# Antibody mutations against a KH domain-containing protein

The target, a KH domain-containing protein from Actinomycetota: MGDAEKVERLVGYLVTEIVERPSDVTVTMVKNRPRRVLAEVRAAKQDMGRLIGRRGRTANAIRTLAQLVCDDDWIVEIEFLD

The starting antibody Fv, numbered sequentially along each of VH and VL: VH: QVQLVQSGAEVKKPGSSVKVSCKASGGIFSFQRASWVRQAPGQGLEWMGWILPINGRTNYAQKFQGRVIITADESSNTAYMELNSLKSEDTAVYYCAKTGFIFDSDGDFLGFDTGYIWGQGTMVTVSS VL: DIVLTQTPLSLPVSLGDQASISCRSSQSLLDSDGDNLLHWYLQKPGQSPKLLIYKASNRFSGVPDRFSGSGSGTDFTLKISRVEAEDLGVYFCSQDLGRPPVTFGAGTKLELK

Folding the sequences together gives this model.
Amino acid sequence: MGDAEKVERLVGYLVTEIVERPSDVTVTMVKNRPRRVLAEVRAAKQDMGRLIGRRGRTANAIRTLAQLVCDDDWIVEIEFLD
Amino acid sequence: QVQLVQSGAEVKKPGSSVKVSCKASGGIFSFQRASWVRQAPGQGLEWMGWILPINGRTNYAQKFQGRVIITADESSNTAYMELNSLKSEDTAVYYCAKTGFIFDSDGDFLGFDTGYIWGQGTMVTVSS
Amino acid sequence: DIVLTQTPLSLPVSLGDQASISCRSSQSLLDSDGDNLLHWYLQKPGQSPKLLIYKASNRFSGVPDRFSGSGSGTDFTLKISRVEAEDLGVYFCSQDLGRPPVTFGAGTKLELK
């Protein structure tokens, strides 16, 4: 399983566990450079605060886990979009 | 929360090996470390190592380096610990453990930085 | 390795007493986010350990409010406001800074007088 696919699985799982409207969640993987991946996470507007969390802690926890599942030389980015 | 169910007790001879399984349910097996800790009779707790199942990376306590092999099977949500070259001193209860989910009082997800949620333990007896 | 020293090792009590257990770490357990990565477990006779308090002061789900944790850096305390029969057993503190090995205190046995 490639590192982008691992990120997609992790982010998809975590986001759908966190939000109130999981059916509105989409995760789009953008890969336009070697060893770099962007996950674009779309969710209901009402769920954005929950995904970001107080002082950004939830979003940062997701980013930290996403980086951990990749090989050390990957750059993993996650954007939360409504 | 995660629930961990381990394989049954085993009696082994010195020099042999044991492989203990730990099946996870109710959690996120692939993305959190599966850890192994043992407790000799009447003794304290001794960390053996962990695996992160999604990438297969392991860390072992120095005492067990070269004797312990920790593996994971994502398709069955099962971690395994194999201890080779068994000695009578390896007689212990072997526990698997994983961190749990953290939610604050408002229900916000805070991460996986709990302490351990433990399996029921597997007694391994090494005797001649 | 980070050494965790628990005191006392044995704590005889009567039901209804307040109990206090100390855990001292050889190194600071404070992480960069300001969290103390010190956890408390209870192991009842014949059972596996159960999580009581995570990150020094947070009660795990289902843990009664008579349990409380406090402390920061190197000195940590677990308190039980009114000991009940179900609270008897061995209490362990543990640290997990993300740098192996994970270590445990030697345990404190809470037992009836």

All structures and binding effects here come from computation rather than experiment.

## CDR-H1, CDR-H2 and CDR-L1

What does VH Phe31→Ile/Ile54→Gln do to the starting design, our first incumbent? That design cannot be placed reliably on the target, so neither residue has known contacts. The modelled interaction gets weaker, and the incumbent stays. The candidate has no dependable pose either, leaving no structural explanation.

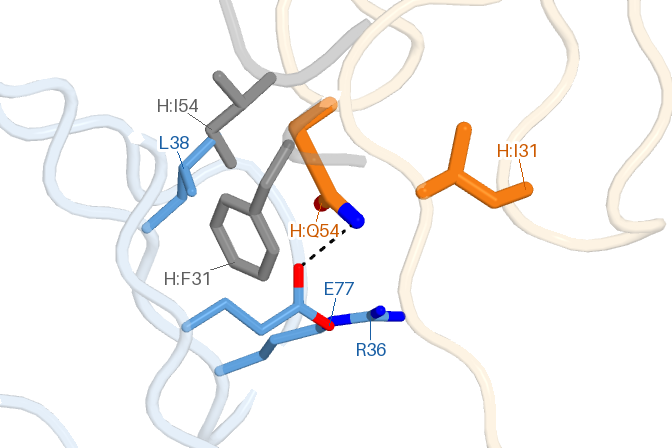
VH Phe31→Ile/Ile54→Gln near target Arg36, Leu38 and Glu77, with the old binder laid onto the new pose; old side chains are gray, new ones orange and target residues blue. Throughout, dashed lines are the polar contacts of just the one model drawn; the text goes by what most predictions agree on, which may be fewer bonds.

Does VL Leu37→Gln, in CDR-L1, make a difference? The leucine likewise has no known partner. The modelled interaction is essentially unchanged, and the mutation is dropped. The pose remains uncertain.

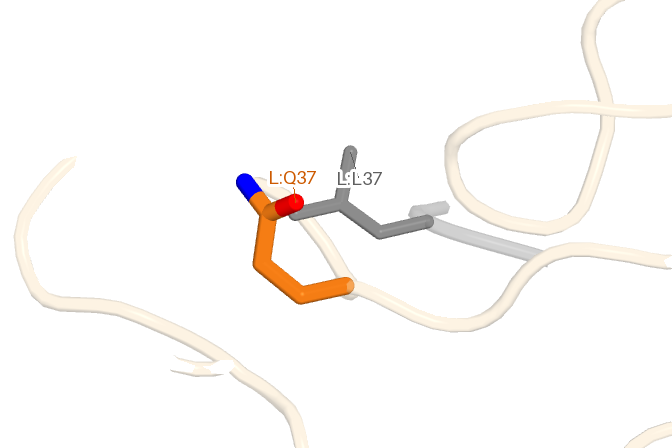
VL Leu37→Gln, with no target residue near enough to draw.

What about VH Gly27→Asn, which adds a side chain at a CDR-H1 position with no established contacts? Again the modelled interaction holds level and the incumbent remains. No reliable pose emerges.

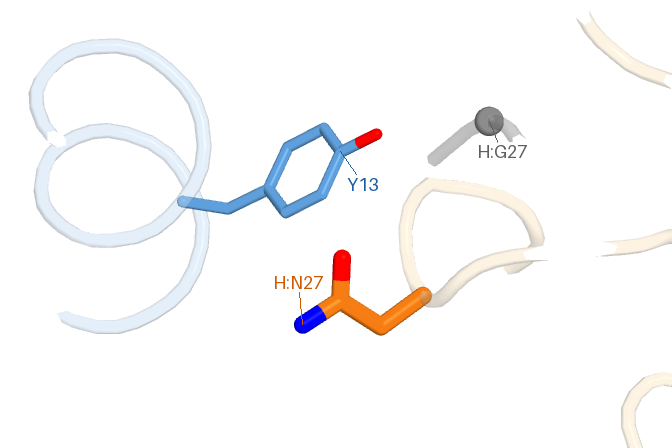
VH Gly27→Asn near target Tyr13, with the old binder laid onto the new pose.

## CDR-H3 and its neighboring loops

How does CDR-H3 respond to VH Gly107→Pro? The glycine's contacts are also unknown. The modelled interaction gets much stronger, and this candidate becomes the incumbent. A pose can now be assigned, yet the proline only grazes target Gly53. Since glycine is flexible and proline restricts the backbone, the likely benefit is a loop held in a shape that suits the target.

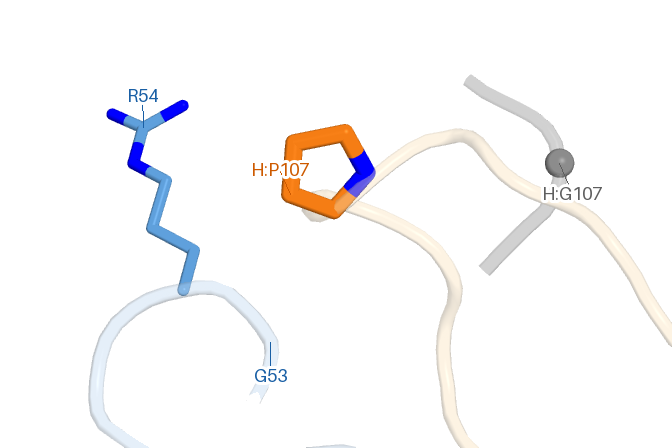
VH Gly107→Pro near target Gly53 and Arg54, with the old binder laid onto the new pose.

What follows from VH Arg33→Leu/Asn55→Ser? Arg33, in CDR-H1, has no consistent partner, while Asn55, in CDR-H2, brushes target Lys6, Leu68 and Val69. The result is a much stronger modelled interaction, and both mutations are carried forward.

VH Leu33 packs against target Leu65, and VH Ser55 hydrogen-bonds to the backbone of target Leu68 while touching Val69. The pose shifts too: VH Trp50 and Arg57 reach target Leu68, VH Ile54 moves from target Val69 to Arg9, and VH Phe101 and Asp108 leave target Tyr13 and Arg54, respectively. Leucine plausibly suits this hydrophobic surface better than a charge, and the short serine may fit closer to the backbone, but their contributions cannot be separated.

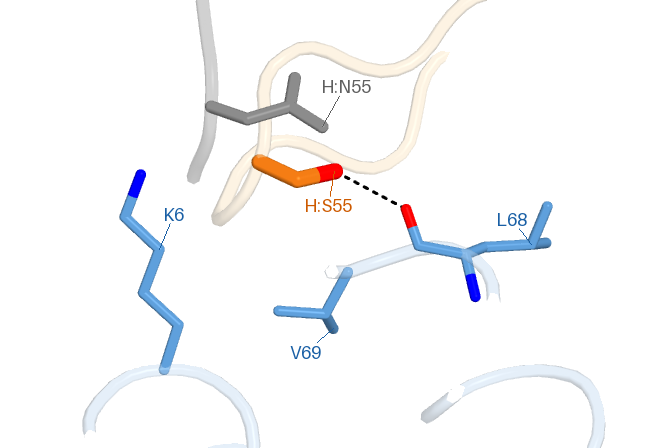
VH Asn55→Ser with target Lys6, Leu68 and Val69.

How does VH Phe103→Trp/Asp108→Gln fare in CDR-H3? Phe103 lies against target Tyr13, Leu14, Glu17 and Ile18, whereas Asp108 makes no lasting contact. The modelled interaction weakens, so the incumbent stays. Tryptophan loses Tyr13 but keeps the rest, and glutamine finds no partner. The larger ring may fit less well, though either mutation could be responsible.

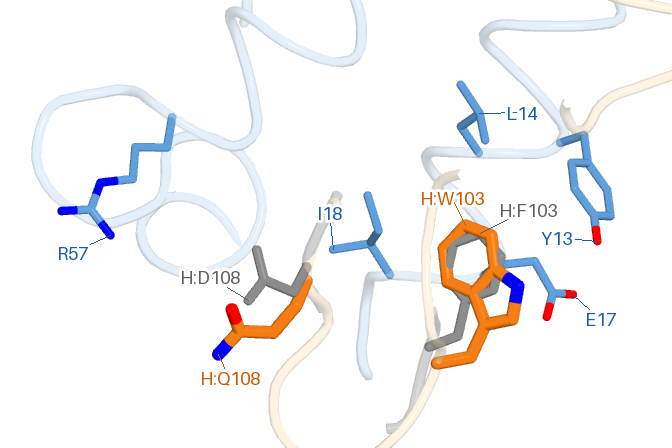
VH Phe103→Trp/Asp108→Gln with target Tyr13, Leu14, Glu17, Ile18 and Arg57.

What if VH Phe103→Asp/VL Asp33→Tyr changes both chains at once? The phenylalanine covers the patch just described, and the CDR-L1 aspartate rests against target Arg57. The modelled interaction comes out about even, and neither mutation is kept.

VH Asp103 loses the patch, while VH Phe101 and Phe109 leave target Leu65 and VH Phe112 leaves Leu68. However, VL Tyr33 packs against target Arg55 and Arg57, with a backbone hydrogen bond to Arg55 and a hydrogen bond to Asn60. VL Asp31 gains a salt bridge to target Arg57, and VL Asp35 packs against that arginine. Gains on VL probably offset losses on VH, so a level result does not make Phe103 dispensable.

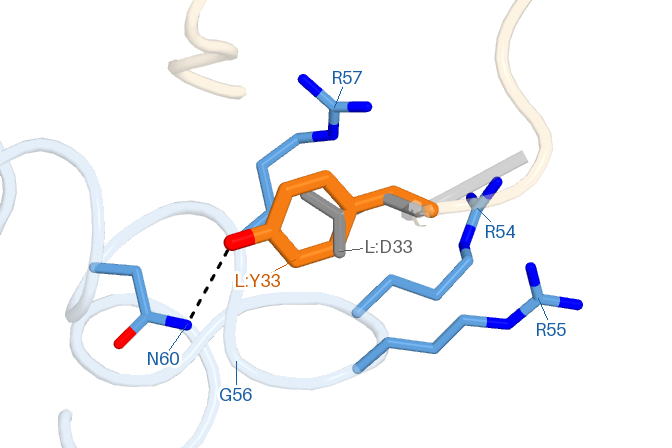
VL Asp33→Tyr with target Arg54, Arg55, Gly56, Arg57 and Asn60.

## Around the target's Arg9, Tyr13 and Asp72

What is the effect of VH Phe31→Ile/Arg57→Val? Phe31 packs against target Arg9, Leu10 and Tyr13. VH Arg57 lies along target Leu68, hydrogen-bonds to the Cys70 backbone and forms a salt bridge with Asp72. The modelled interaction gets far weaker, and the pair is discarded. No reliable pose survives. Valine cannot make arginine's polar bonds and isoleucine lacks the broad ring, so both could contribute.

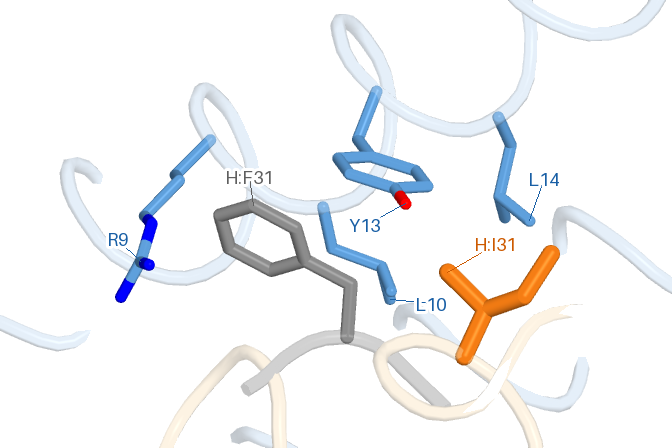
VH Phe31→Ile with target Arg9, Leu10, Tyr13 and Leu14.

Consider VH Ile28→Leu/Ile54→Glu: what happens when Ile28, which touches target Tyr13, changes together with Ile54, which packs against target Lys6 and Arg9? A far weaker modelled interaction leaves the incumbent in place. The pose becomes uncertain. Glutamate might seem a natural partner for two basic residues, but their side chains have long nonpolar stems, which isoleucine may cover better. The mutation at 28 could also matter.

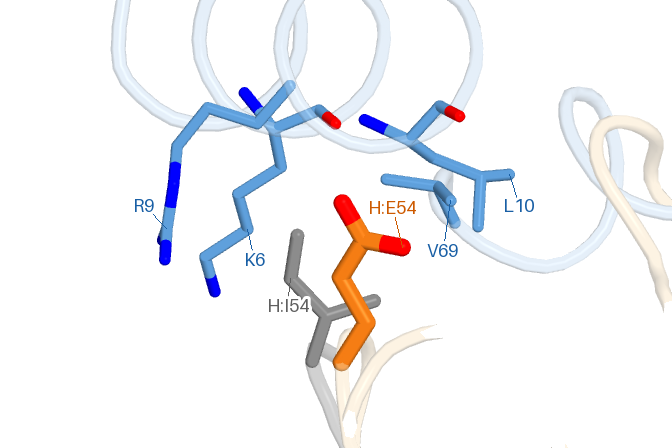
VH Ile54→Glu with target Lys6, Arg9, Leu10 and Val69, the candidate laid onto the incumbent's pose.

How does VH Ile54→Gln/Asp106→Pro compare? Ile54 has those same partners, and Asp106, in CDR-H3, has no stable one. The modelled interaction again weakens sharply, and the candidate is set aside. It has no trustworthy pose. Glutamine may give up nonpolar packing, or proline may force an unsuitable bend, since its effect depends on the local backbone.

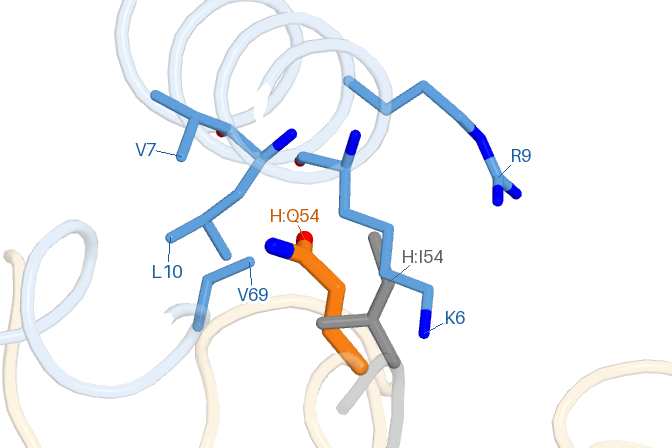
VH Ile54→Gln with target Lys6, Val7, Arg9, Leu10 and Val69, the candidate laid onto the incumbent's pose.

## The hydrophobic patch under CDR-H3

What does VH Phe101→Ala do alone? The ring sits among target Leu14, Ala61, Ile62 and Leu65. The modelled interaction gets weaker, so phenylalanine stays. Alanine makes no lasting contact. VH Phe103 and Pro107 also lose target Ile18, which VH Ile102 picks up, and VH Phe109 loses target Leu65. The ring thus seems both to fill a hydrophobic site and to position its neighbors.

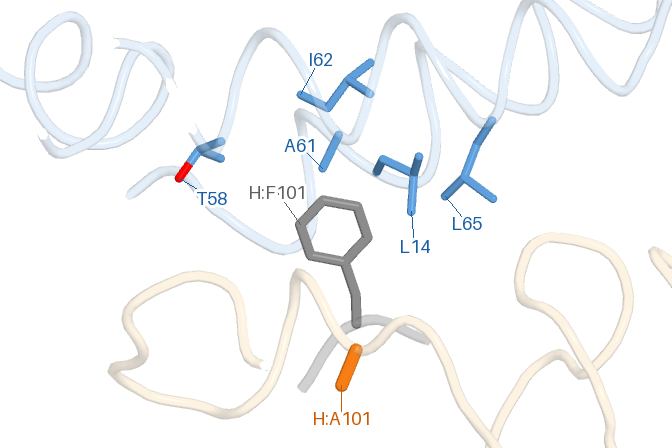
VH Phe101→Ala with target Leu14, Thr58, Ala61, Ile62 and Leu65.

And VH Phe101→Tyr/Phe103→Leu, where the two original rings together span target Tyr13 to Ile18 and Ala61 to Leu65? Here the modelled interaction is much weaker, and the incumbent holds. VH Tyr101 keeps only target Leu65, and VH Leu103 has no consistent contact. VH Leu52 gains target Val69, but VH Leu33 loses target Leu65, VH Pro107 loses target Ile18, and the VH Ser55 hydrogen bond disappears. A hydroxyl may be unwelcome in this nonpolar site, and leucine may be too small to replace a ring.

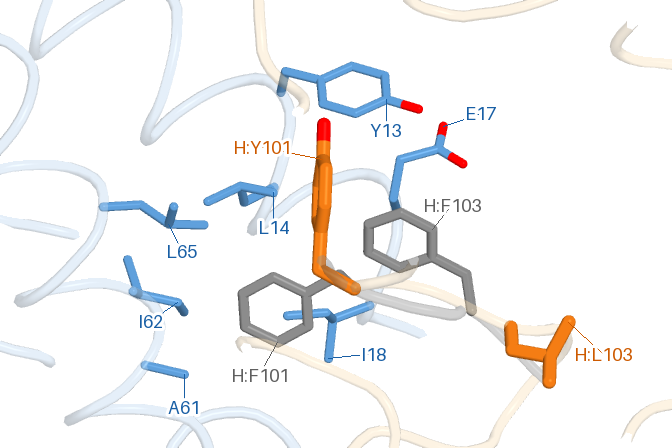
VH Phe101→Tyr/Phe103→Leu with target Tyr13, Leu14, Glu17, Ile18, Ala61, Ile62 and Leu65.

## The target's helical face and its rim

What comes of VH Gln32→Tyr/Ile54→Asp? Gln32 packs against and hydrogen-bonds to target Tyr13, while Ile54 covers target Lys6 and Arg9. The modelled interaction weakens greatly, and neither mutation is retained. The pose is no longer dependable. Tyrosine may crowd its neighbors, and aspartate offers little nonpolar surface. Every polar replacement of VH Ile54 has accompanied a predicted loss, though always alongside another mutation.

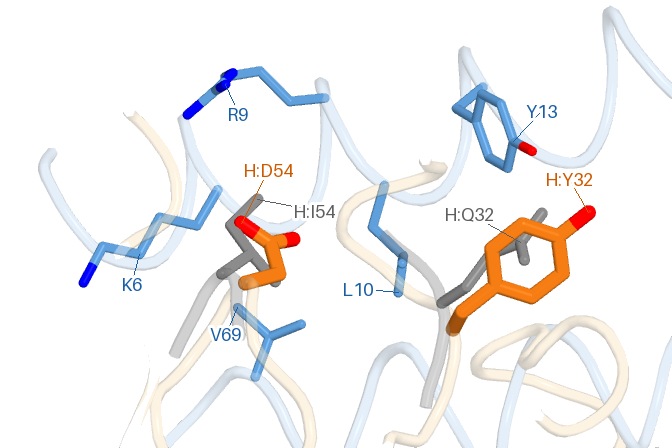
VH Gln32→Tyr/Ile54→Asp with target Lys6, Arg9, Leu10, Tyr13 and Val69, the candidate laid onto the incumbent's pose.

Does VH Ile28→Ser/Asp108→Asn change anything? Ile28 touches target Tyr13, and Asp108 has no regular partner. The modelled interaction gets stronger, making this candidate the incumbent. Serine still touches Tyr13 and asparagine remains without a partner, so the contacts do not explain the gain or show which mutation supplies it.

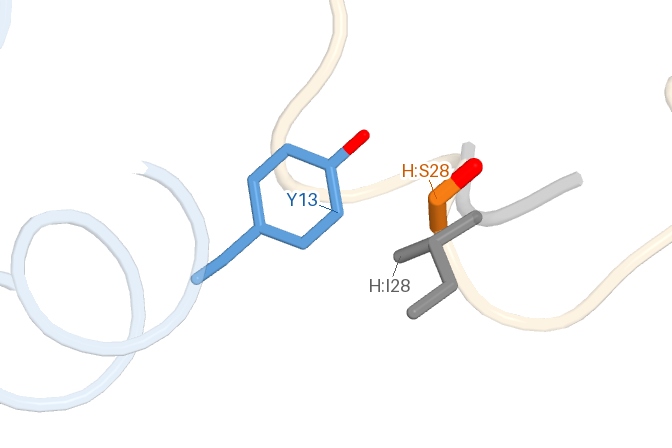
VH Ile28→Ser with target Tyr13.

Where does VH Phe31→Ile/Ser55→Gly lead? Phe31 covers target Arg9, Leu10 and Tyr13, while Ser55 bonds to the target's Leu68 backbone and touches Val69. The modelled interaction becomes far weaker, and the incumbent stands.

VH Ile31 keeps target Leu10 and Tyr13 but trades Arg9 for Leu14. VH Gly55 merely skims target Lys6 and Val69, and VH Ser28 and Phe103 lose target Tyr13. There are gains, as VH Leu52 and Ile54 reach target Val69 and VL Asp33 forms a salt bridge with target Arg57. These apparently fail to offset the missing ring and hydrogen bond.

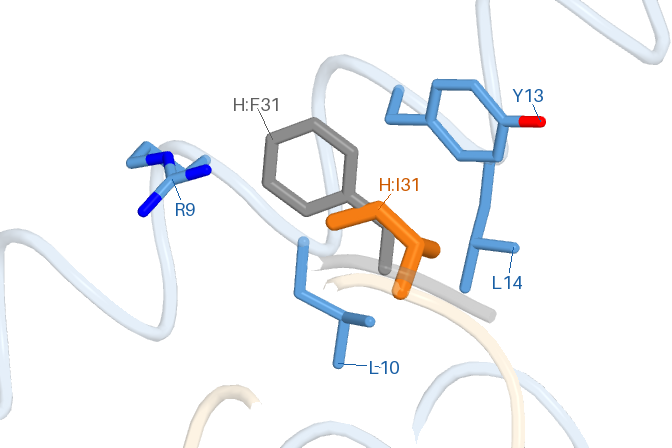
VH Phe31→Ile with target Arg9, Leu10, Tyr13 and Leu14.

What about VH Arg57→Leu by itself? The arginine packs against target Leu68, bonds to the Cys70 backbone and pairs with Asp72. The modelled interaction gets much weaker, so arginine stays. The candidate cannot be placed reliably. Leucine could supply packing but neither polar bond, which suggests those bonds anchor the pose. This also fits the earlier candidate with valine here.

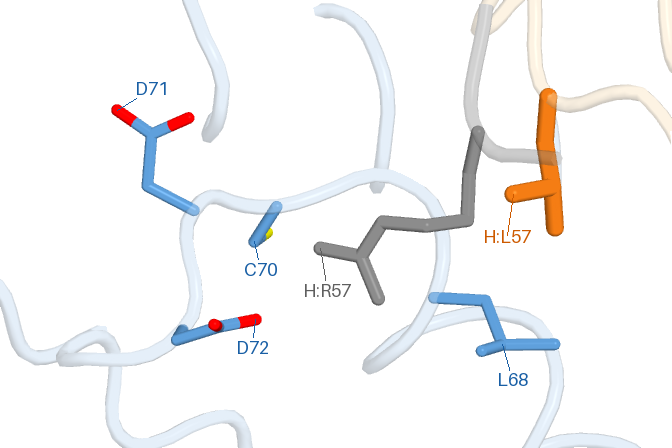
VH Arg57→Leu with target Leu68, Cys70, Asp71 and Asp72.

How does VH Phe101→Ile/Phe103→Leu perform? Phe101 contacts target Leu14, Ala61, Ile62 and Leu65, and Phe103 contacts target Tyr13, Leu14, Glu17 and Ile18. The modelled interaction weakens, and the incumbent is kept. VH Ile101 retains only target Ala61 and Leu65, and VH Leu103 only target Ile18. VH Ser105 loses its backbone hydrogen bond to target Arg50, and VH Phe109 leaves target Leu65. Hydrophobicity alone seems insufficient, since the smaller side chains cover less of the patch.

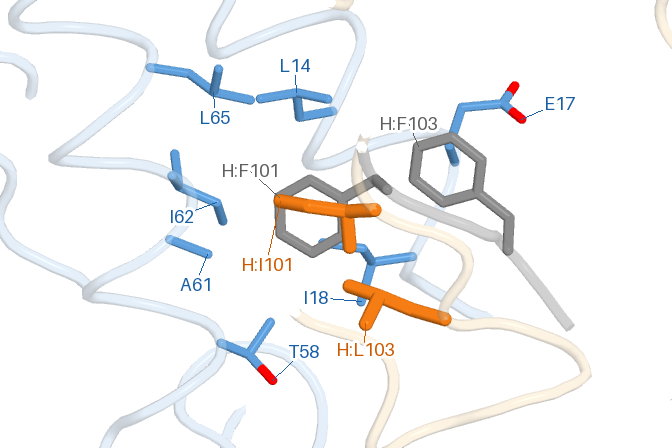
VH Phe101→Ile/Phe103→Leu with target Leu14, Glu17, Ile18, Thr58, Ala61, Ile62 and Leu65.

## What this target wants from a binder

The best design carries VH Ile28→Ser/Arg33→Leu/Asn55→Ser/Gly107→Pro/Asp108→Asn, with VL unchanged. Its modelled interaction is far stronger than the starting design's, and its interface is predicted with confidence.

Its sequence: VH: QVQLVQSGAEVKKPGSSVKVSCKASGGSFSFQLASWVRQAPGQGLEWMGWILPISGRTNYAQKFQGRVIITADESSNTAYMELNSLKSEDTAVYYCAKTGFIFDSDPNFLGFDTGYIWGQGTMVTVSS VL: DIVLTQTPLSLPVSLGDQASISCRSSQSLLDSDGDNLLHWYLQKPGQSPKLLIYKASNRFSGVPDRFSGSGSGTDFTLKISRVEAEDLGVYFCSQDLGRPPVTFGAGTKLELK

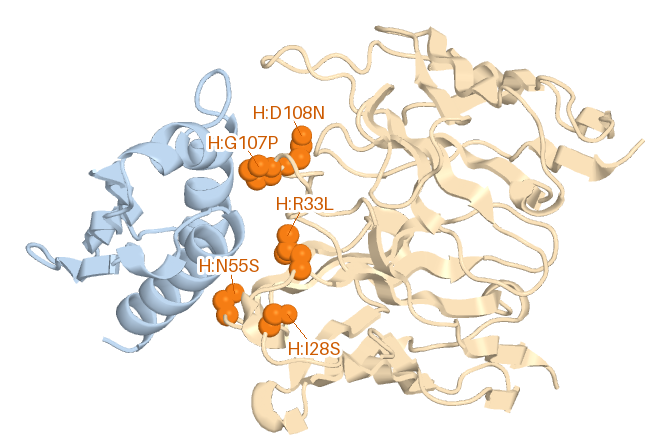
The final complex, with the target pale blue, the binder pale orange and side chains that differ from the start as orange spheres.

The predictions favor broad nonpolar coverage of the target's helices. Phenylalanines at VH 31, 101 and 103 cover the face running from target Arg9 to Ile18 and across to Ala61, Ile62 and Leu65, with the evidence clearest at 101. VH Leu33 and Phe109 add packing on target Leu65, and VH Trp50, Leu52 and Phe112 surround target Leu68. Proline at VH 107 probably shapes CDR-H3, and ends up against target Ile18 and Arg50.

At the rim, the predictions favor precise polar partners: a long, positive arginine at VH 57 for the target's Cys70 backbone and Asp72, and a small serine at VH 55 for its Leu68 backbone. Salt bridges also join framework VH Glu74 to target Arg9 and VL Asp35 to target Arg57. VL Lys55 sits near that same arginine, a possible repulsion that remains untested.

The predictions argue against shrinking VH Phe101 or making VH Arg57 aliphatic. Less firmly, because those mutations came in pairs, they discourage replacing VH Phe31 or Phe103, removing the VH Ser55 hydroxyl, or putting a polar or acidic residue at VH 54, even beside the target's positive charges.